Tuning a nanobody against an archaeal DUF5611 protein

The surface this nanobody covers is made of two helical stretches, the strands beside them and a few loop residues, and it mixes hydrophobic side chains with charged ones. It belongs to a DUF5611 domain-containing protein from a Thermoplasmata archaeon, and the sequence used here may be just one domain of that protein.

Target sequence: MQRYPVRTSHRSQLTPEILQSKLTAEFGTAQIVDGAATARYGALERIAVHAEGRELEVDVTMNPKVPEDVARETINRYNRFLEAATGYSAKERAKRLRKSAAASD

Starting nanobody: EVQLVESGGGLVQAGGSLRLSCVASGITSPDSAMAWYRQPPGNERDWVATIFLGWTYYADSVKGRFTVSRDNAKNTLYLQMNSLEPEDTATYYCWDNDFDIWGQGTLVTVSS

Predicted complex (target, then binder):
């Protein structure tokens, strides 16, 4: 399970219905199961997302036995979904971690 | 700003083992996919292994012999290569998906 900070501008967009819509945009279909937006696609046997405070919680189960091109496309769509949902690109998240680590020690 | 540096290559006899390292100069995201590729002499760059969120994927030619792993505290990607064959001879490159950057490569030569 992964937790992702959400940009202030996106914190009002973490409802199950909006998250379902954003999963559908990247993965083709999504349903709400027990309050979590849930999908499967390519190497993702399951992705389930929900808001926890100001963060997005993401739970994934991967299929390790898919072709490399399927895994790579799945990873790219995962990153696009995260950017749409959190408001941060993968590069922005990495830069924020670097600045935080440098400031602490 | 992020740079990747591979090391651990060298000359090894068939059946031997090597461990390659790829050190990032900055912190990569722990959720970034990272991969190893290799380019045999005179050939195209081929995919070897990928790690993403602790899940690992391998080319069929290396399954059971190679293990990719990642130490986020050290910003280092590893490739443990066992039971090396002459066909494994190549320059091995580290790749980070989030930054779309490559290292300079480390040469592995497997002799008969």
């Amino acid at each position: 399970m992964q937790r992702y900070p959400v940009r202030t501008s996106h914190r009002s967009q973490l409802t199950p219905e909006i998250l379902q819509s954003k999963l559908t945009a990247e993965f083709g279909t999504a349903q709400i199961v027990d309050g979590a937006a849930t999908a499967r696609y390519g190497a993702l046997e399951r992705i389930a997302v929900h808001a926890e405070g100001r963060e997005l919680e993401v739970d994934v189960t991967m299929n390790p036995k898919v072709p490399e091109d399927v895994a790579r496309e799945t990873i790219n769509r995962y990153n696009r979904f995260l950017e749409a949902a959190t408001g941060y690109s993968a590069k922005e998240r990495a830069k924020r971690l670097r600045k935080s680590a440098a400031a602490s020690d | 700003e992020v740079q990747l540096v591979e090391s651990g290559g060298g000359l090894v006899q068939a059946g031997g083992s090597l461990r390659l390292s790829c050190v990032a100069s900055g912190i990569t995201s722990p959720d970034s996919a990272m991969a190893w590729y290799r380019q045999p002499p005179g050939n195209e760059r081929d995919w070897v292994a990928t790690i993403f969120l602790g899940w690992t994927y391998y080319a069929d030619s290396v399954k059971g012999r190679f293990t990719v792993s990642r130490d986020n505290a050290k910003n280092t990607l590893y490739l443990q290569m066992n039971s090396l064959e002459p066909e494994d001879t190549a320059t091995y490159y580290c790749w980070d998906n989030d930054f779309d950057i490559w290292g300079q490569g480390t040469l592995v030569t497997v002799s008969s």

All structures and binding effects here are computed estimates, and only experiments could confirm them. Residues are numbered sequentially along each chain, with no antibody numbering scheme. Mutations are always in the nanobody, whose three binding loops are CDR1, CDR2 and CDR3. Each variant is built on the best design so far and compared with it.

1. F52S puts a small polar side chain in CDR2, where phenylalanine packs against target M62, I75 and Y78. The variant is a far poorer predicted binder, with no reliable bound structure. The ring bridges a strand and a helix of the target, and serine probably leaves that hydrophobic patch unfilled.

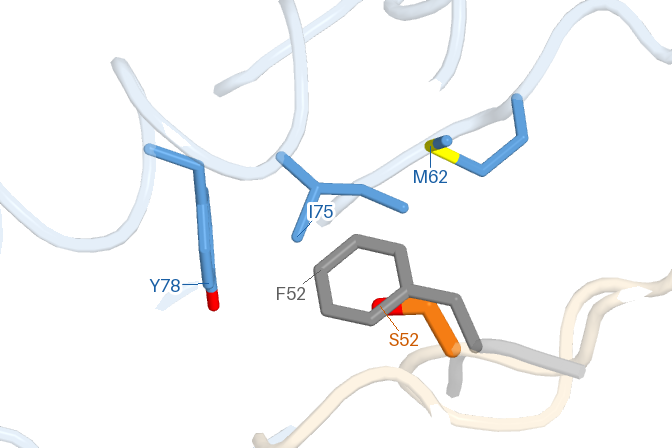
F52S beside target M62, I75 and Y78, with the old side chain in gray, the new one in orange and target residues in blue. Dashes in these pictures mark polar contacts in a single prediction; some don't hold up in repeat predictions, and the text doesn't count them.

2. D31R+T56L+D98S changes all three loops. Binder D31 hydrogen-bonds to and packs against target Y4 and forms a salt bridge with target R93; binder T56 grazes target P64, and binder D98 rests on target A90. The score is about level, and the starting design stays. The arginine loses the salt bridge but keeps Y4 and hydrogen-bonds to target Q2 and the R3 backbone, while the other two positions keep their partners. The salt bridge seems replaceable, though gains and losses could be cancelling.

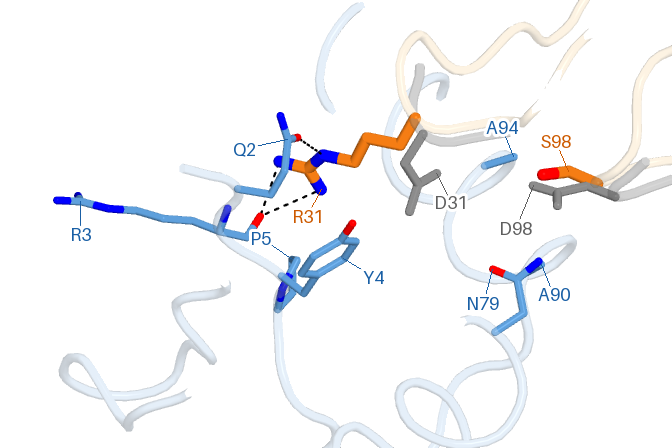
D31R and D98S, with target Q2, R3, Y4, N79 and A90.

3. D31E lengthens the CDR1 acid that touches target Y4 and R93 by one carbon. Predicted binding is essentially unchanged, so the mutation is not kept. Glutamate retains the packing and salt bridge but drops the hydrogen bond to Y4, which suggests that this bond contributes little.

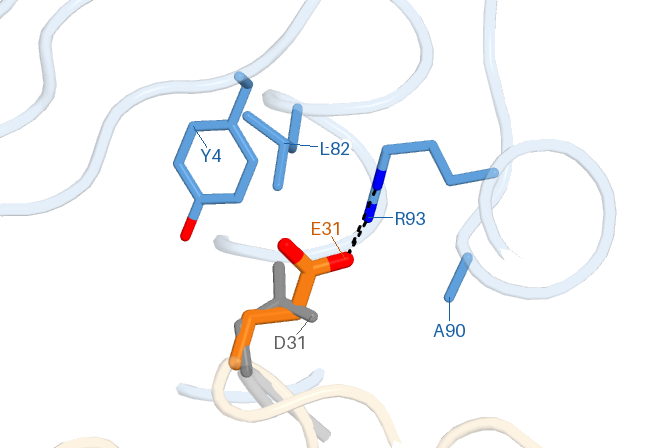
D31E near target Y4 and R93.

4. Y57R replaces a CDR2 tyrosine that hydrogen-bonds to the backbone of target N63 and packs against P64, V66 and A71. The mutation is predicted to destabilize the complex. Arginine still touches target V66, bonds to its backbone and gains a salt bridge with target E68, but it leaves P64 and A71. The new polar contacts apparently cannot make up for a flat ring lying on nonpolar surface.

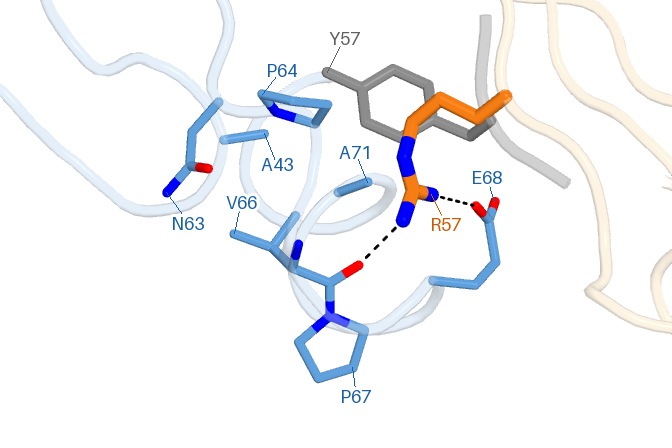
Y57R among target N63, P64, V66, E68 and A71.

5. Y57S keeps a hydroxyl but removes the ring that lies on target P64, V66 and A71. The result is a large predicted loss. Serine only brushes P64, and binder W55 loses its contact with target T61. A side chain this short probably leaves most of the site uncovered.

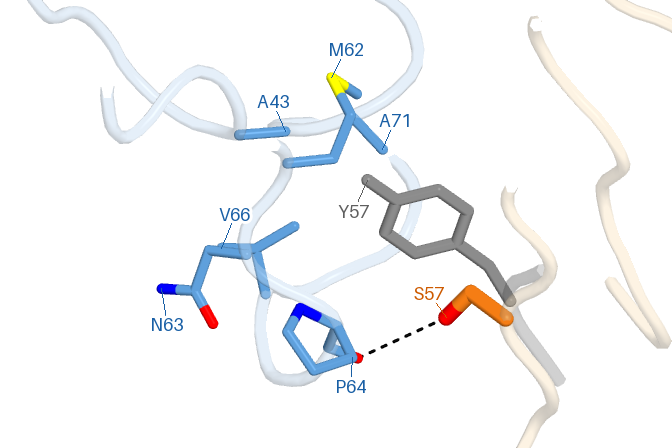
Y57S, with target N63, P64, V66 and A71.

6. F52W enlarges the ring that sits on target M62, I75 and Y78. The variant is expected to bind about as well as the starting design, which remains in place. Tryptophan keeps all three partners and adds target L44 and T74, but binder W55 loses target T61 and binder Y57 loses target V66. The patch seems to accept a larger aromatic, perhaps at some cost to its neighbours.

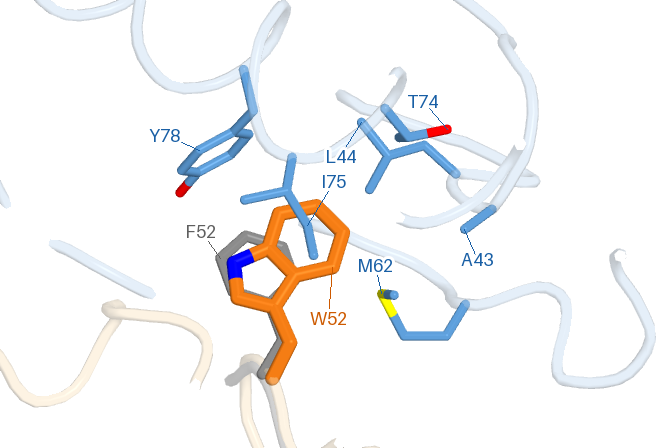
F52W against target L44, M62, T74, I75 and Y78.

7. I27V+F52L+L53M exchanges three hydrophobic residues for others. In CDR1, I27 touches target L97 and R98; in CDR2, F52 covers target M62, I75 and Y78, and L53 meets target Q2 and Y78. The variant is far inferior by the score, and no trustworthy complex emerges. Losing the ring at 52 is a plausible cause, given F52S, but the three effects cannot be separated.

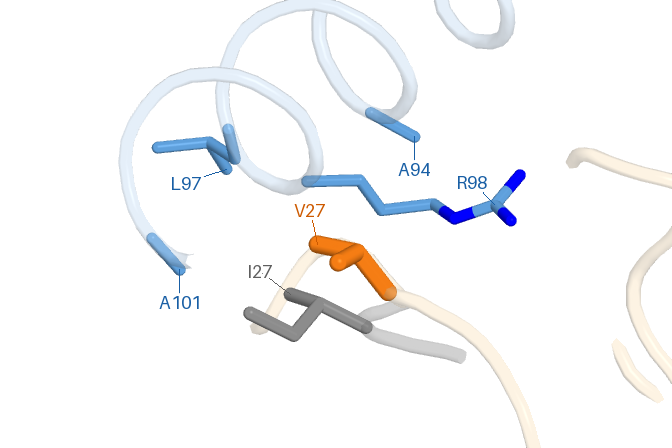
I27V laid onto the earlier design's pose, near target A94, L97 and R98.

8. Y57R+D98N+F99Y combines the arginine in CDR2 with two CDR3 mutations. The original tyrosine lies along the target loop from N63 to V66, while binder D98 touches target A90 and binder F99 touches target K91 and A94. This is expected to be a much weaker binder. The asparagine gains a hydrogen bond to target N79, the new tyrosine loses A94, and the arginine makes no salt bridge here. Y57R is unfavorable alone, and the CDR3 pair may add to the cost.

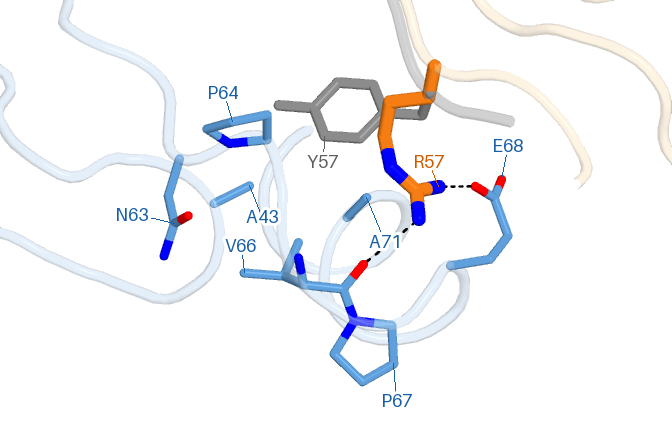
Y57R, with target N63, P64, V66, E68 and A71.

9. W55M puts a flexible chain in place of the CDR2 tryptophan that packs against target T61, M62 and P64. It is a poorer predicted binder. Methionine keeps M62 and P64 but loses T61, and binder L53 trades target Q2 for V60 and M62. A rigid aromatic face may suit this strand better.

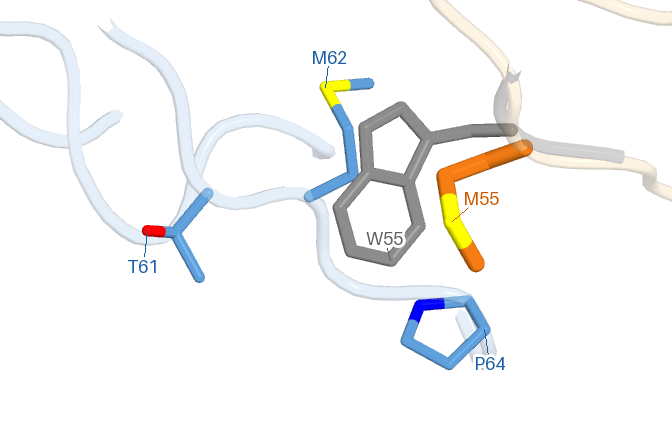
W55M beside target T61, M62 and P64.

10. S29N+F52L+F99K alters one residue in each loop. Binder S29 touches target A94, binder F52 sits on target M62, I75 and Y78, and binder F99 lies against target K91 and A94. The set is predicted to destabilize the complex severely, and the docking is too uncertain to read. Two rings go at once, and a lysine next to target K91 could be repelled, but no single mutation can be blamed.

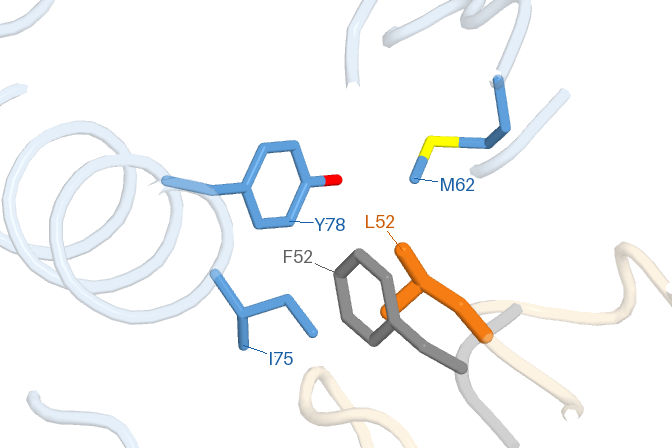
F52L, with target M62, I75 and Y78.

11. Y57E places an acid where tyrosine contacts target N63, P64, V66 and A71. The predicted loss is large, and no dependable bound structure is found. A carboxylate is probably ill suited to this mostly nonpolar site, especially with target E68 nearby.

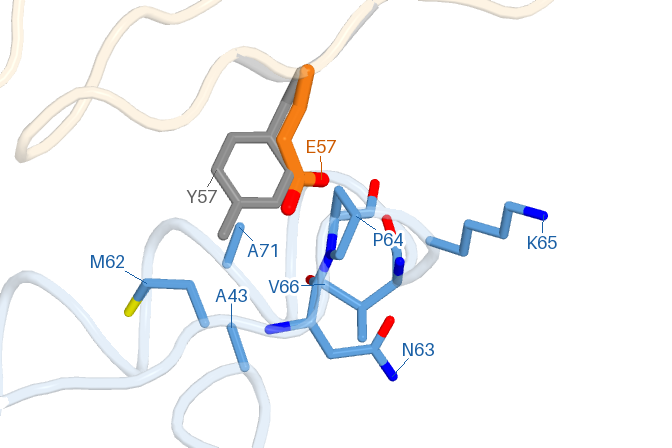
Y57E laid onto the earlier design's pose, near target N63, P64, V66 and A71.

12. D31F swaps the aspartate that engages target Y4 and R93 for an aromatic ring. The variant is inferior by the score. Phenylalanine packs against target Q2 and Y4 without the polar bonds, and binder W55 loses target T61. Since the D31R variant also lacks the salt bridge and holds level, the bulky ring may be the problem, though the contacts do not settle it.

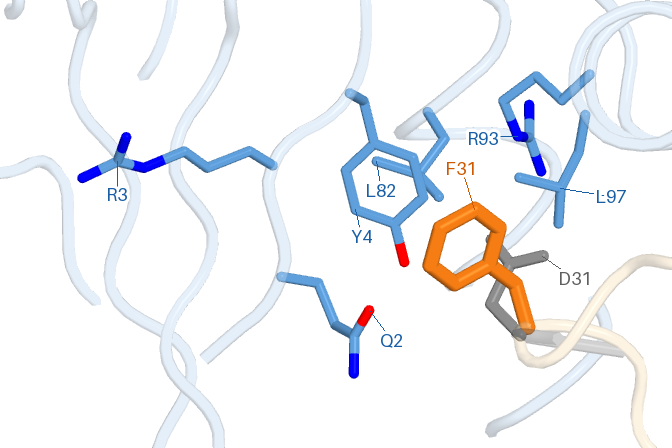
D31F among target Q2, Y4 and R93.

13. F52M+Y57G+D98P removes the CDR2 rings on the target's M62/I75/Y78 and P64/V66/A71 patches, and puts proline where CDR3 meets target A90. The variant is a much poorer predicted binder, with no credible placement on the target. That fits the single mutations at 52 and 57, and glycine and proline may also disturb the loop shapes.

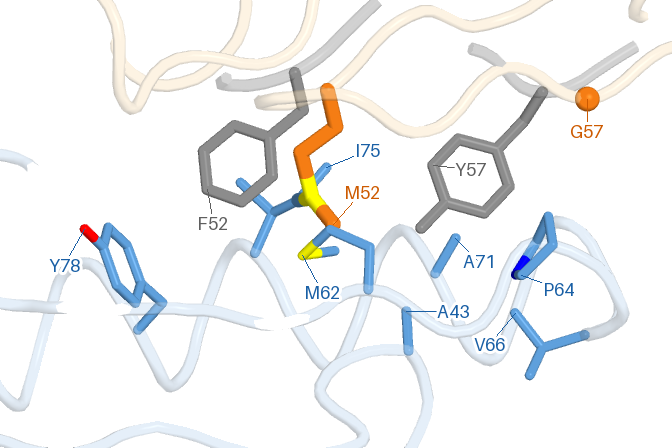
F52M and Y57G, with target M62, P64, V66, A71, I75 and Y78.

14. W55Y puts a smaller aromatic at the CDR2 position that touches target T61, M62 and P64. It is predicted to stabilize the complex, and it becomes the best design so far. Tyrosine keeps T61 and M62 and releases P64, while binder Y57 gains packing against target N63. Unlike methionine, it preserves a flat face on the strand, and its smaller size may let the neighbouring ring settle closer.

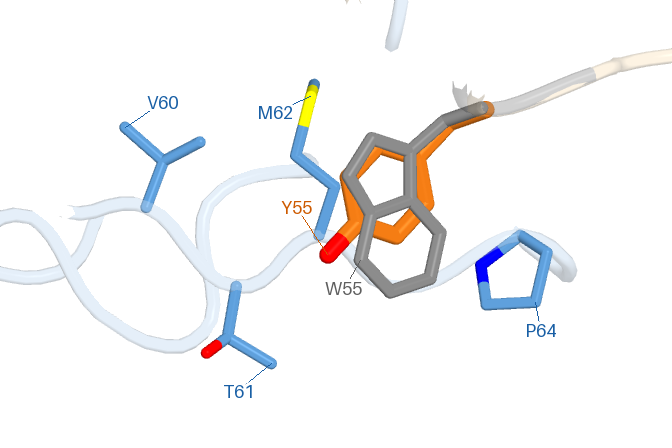
W55Y against target T61, M62 and P64.

15. S29N lengthens a polar CDR1 residue that rests on target A94. The variant is expected to be a stronger binder and is carried forward along with W55Y. Asparagine keeps that packing and hydrogen-bonds to the backbone of target A90 and A94, while binder D98 gains a bond to target N79. The amide probably reaches helix backbone atoms that serine cannot. This also makes S29N an unlikely cause of the loss in variant 10.

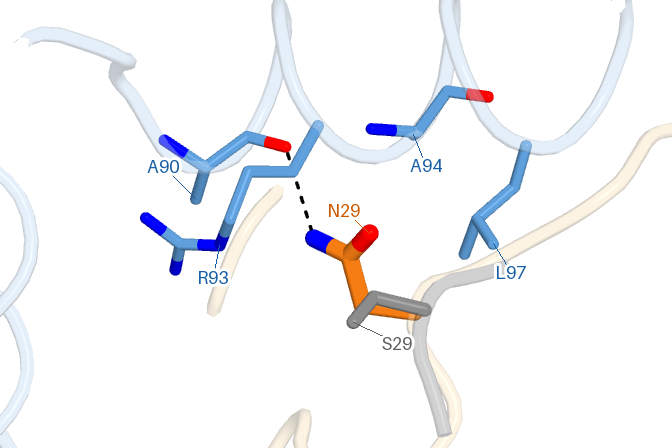
S29N beside target A90, R93 and A94.

16. I27V+D31L+Y57F trims the isoleucine on target L97 and R98, replaces the acid on target Y4 and R93, and removes the hydroxyl from the ring beside target N63. The variant is superior by the score, and all three mutations are kept. Phenylalanine loses N63 but holds target P64, V66 and A71 and adds A43 and M62. CDR1 rearranges: valine meets target A94, which leucine only grazes; binder T28 bonds to the backbone of target A94 and K95; and binder N29 bonds to the R93 backbone. The bonds gained in variant 15 are no longer seen in that form. Broader ring packing or the reseated loop could explain the gain, but no mutation is tested alone.

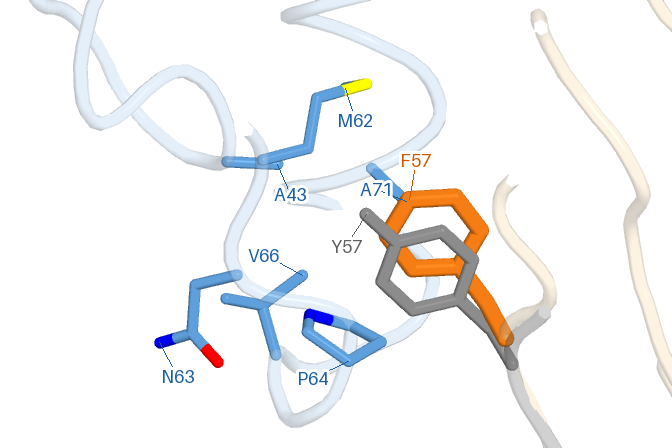
Y57F among target A43, M62, P64, V66 and A71.

17. F52Y+N97F+F99W adds bulk at three sites. Binder F52 packs against target M62, I75 and Y78, binder N97 skims target I75, N76 and N79, and binder F99 covers target K91, A94 and K95. The predicted loss is large, with no convincing complex to inspect. A buried hydroxyl at 52 or crowding in CDR3 might be responsible, but the cause is unresolved.

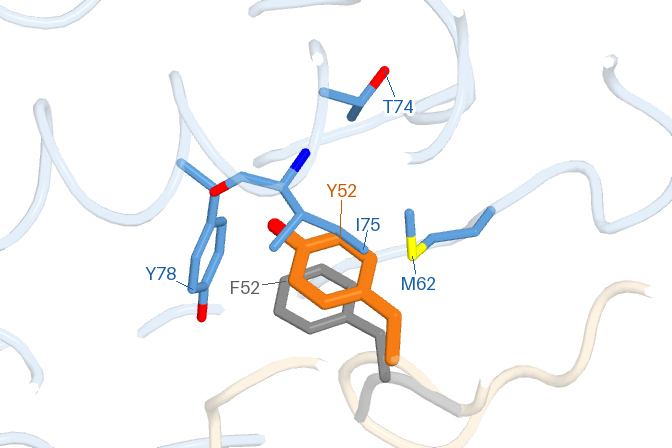
F52Y laid onto the earlier design's pose, near target M62, T74, I75 and Y78.

The best design overall is variant 16, which carries I27V+S29N+D31L+W55Y+Y57F. It is a far better predicted binder than the starting nanobody, and its interface is modelled with confidence.

Final nanobody: EVQLVESGGGLVQAGGSLRLSCVASGVTNPLSAMAWYRQPPGNERDWVATIFLGYTFYADSVKGRFTVSRDNAKNTLYLQMNSLEPEDTATYYCWDNDFDIWGQGTLVTVSS

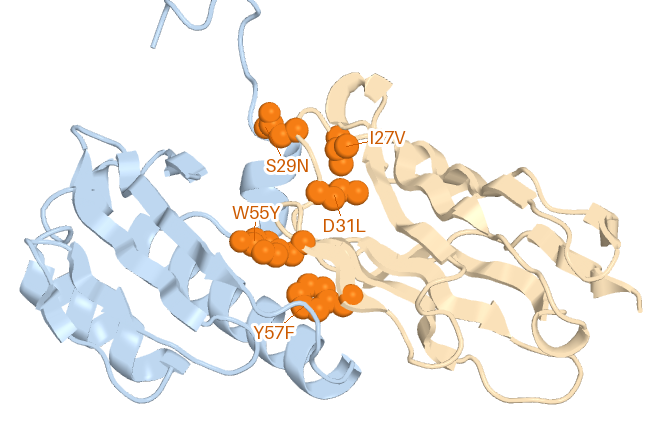
The final complex, with the target in pale blue, the nanobody in pale orange and the side chains that differ from the start as orange spheres.

The predictions favor three aromatic side chains in CDR2. Binder position 52 needs a large nonpolar ring on target M62, I75 and Y78, with phenylalanine and tryptophan about equal. Position 57 needs a ring over target P64, V66 and A71, and its hydroxyl appears dispensable. At position 55, on target T61 and M62, tyrosine is favored over tryptophan, and tryptophan over methionine.

Near target A94, the predictions favor a CDR1 that hydrogen-bonds to the backbone, through binder N29 and, in the final model, T28. The salt bridge from binder position 31 to target R93 appears optional. Binder F99 lies on target K91, A94 and K95, and framework residues Y37 and W47 meet the helix carrying target E68 and R72, but none of these three is mutated on its own.

The changes to avoid, by these predictions, are serine at 52, small or charged residues at 57 and phenylalanine at 31. Every combination that replaces F52 or F99 also fares badly, although the blame there cannot be assigned. Above all, the models favor keeping the target's hydrophobic patches covered, even when giving up a ring would buy a new salt bridge.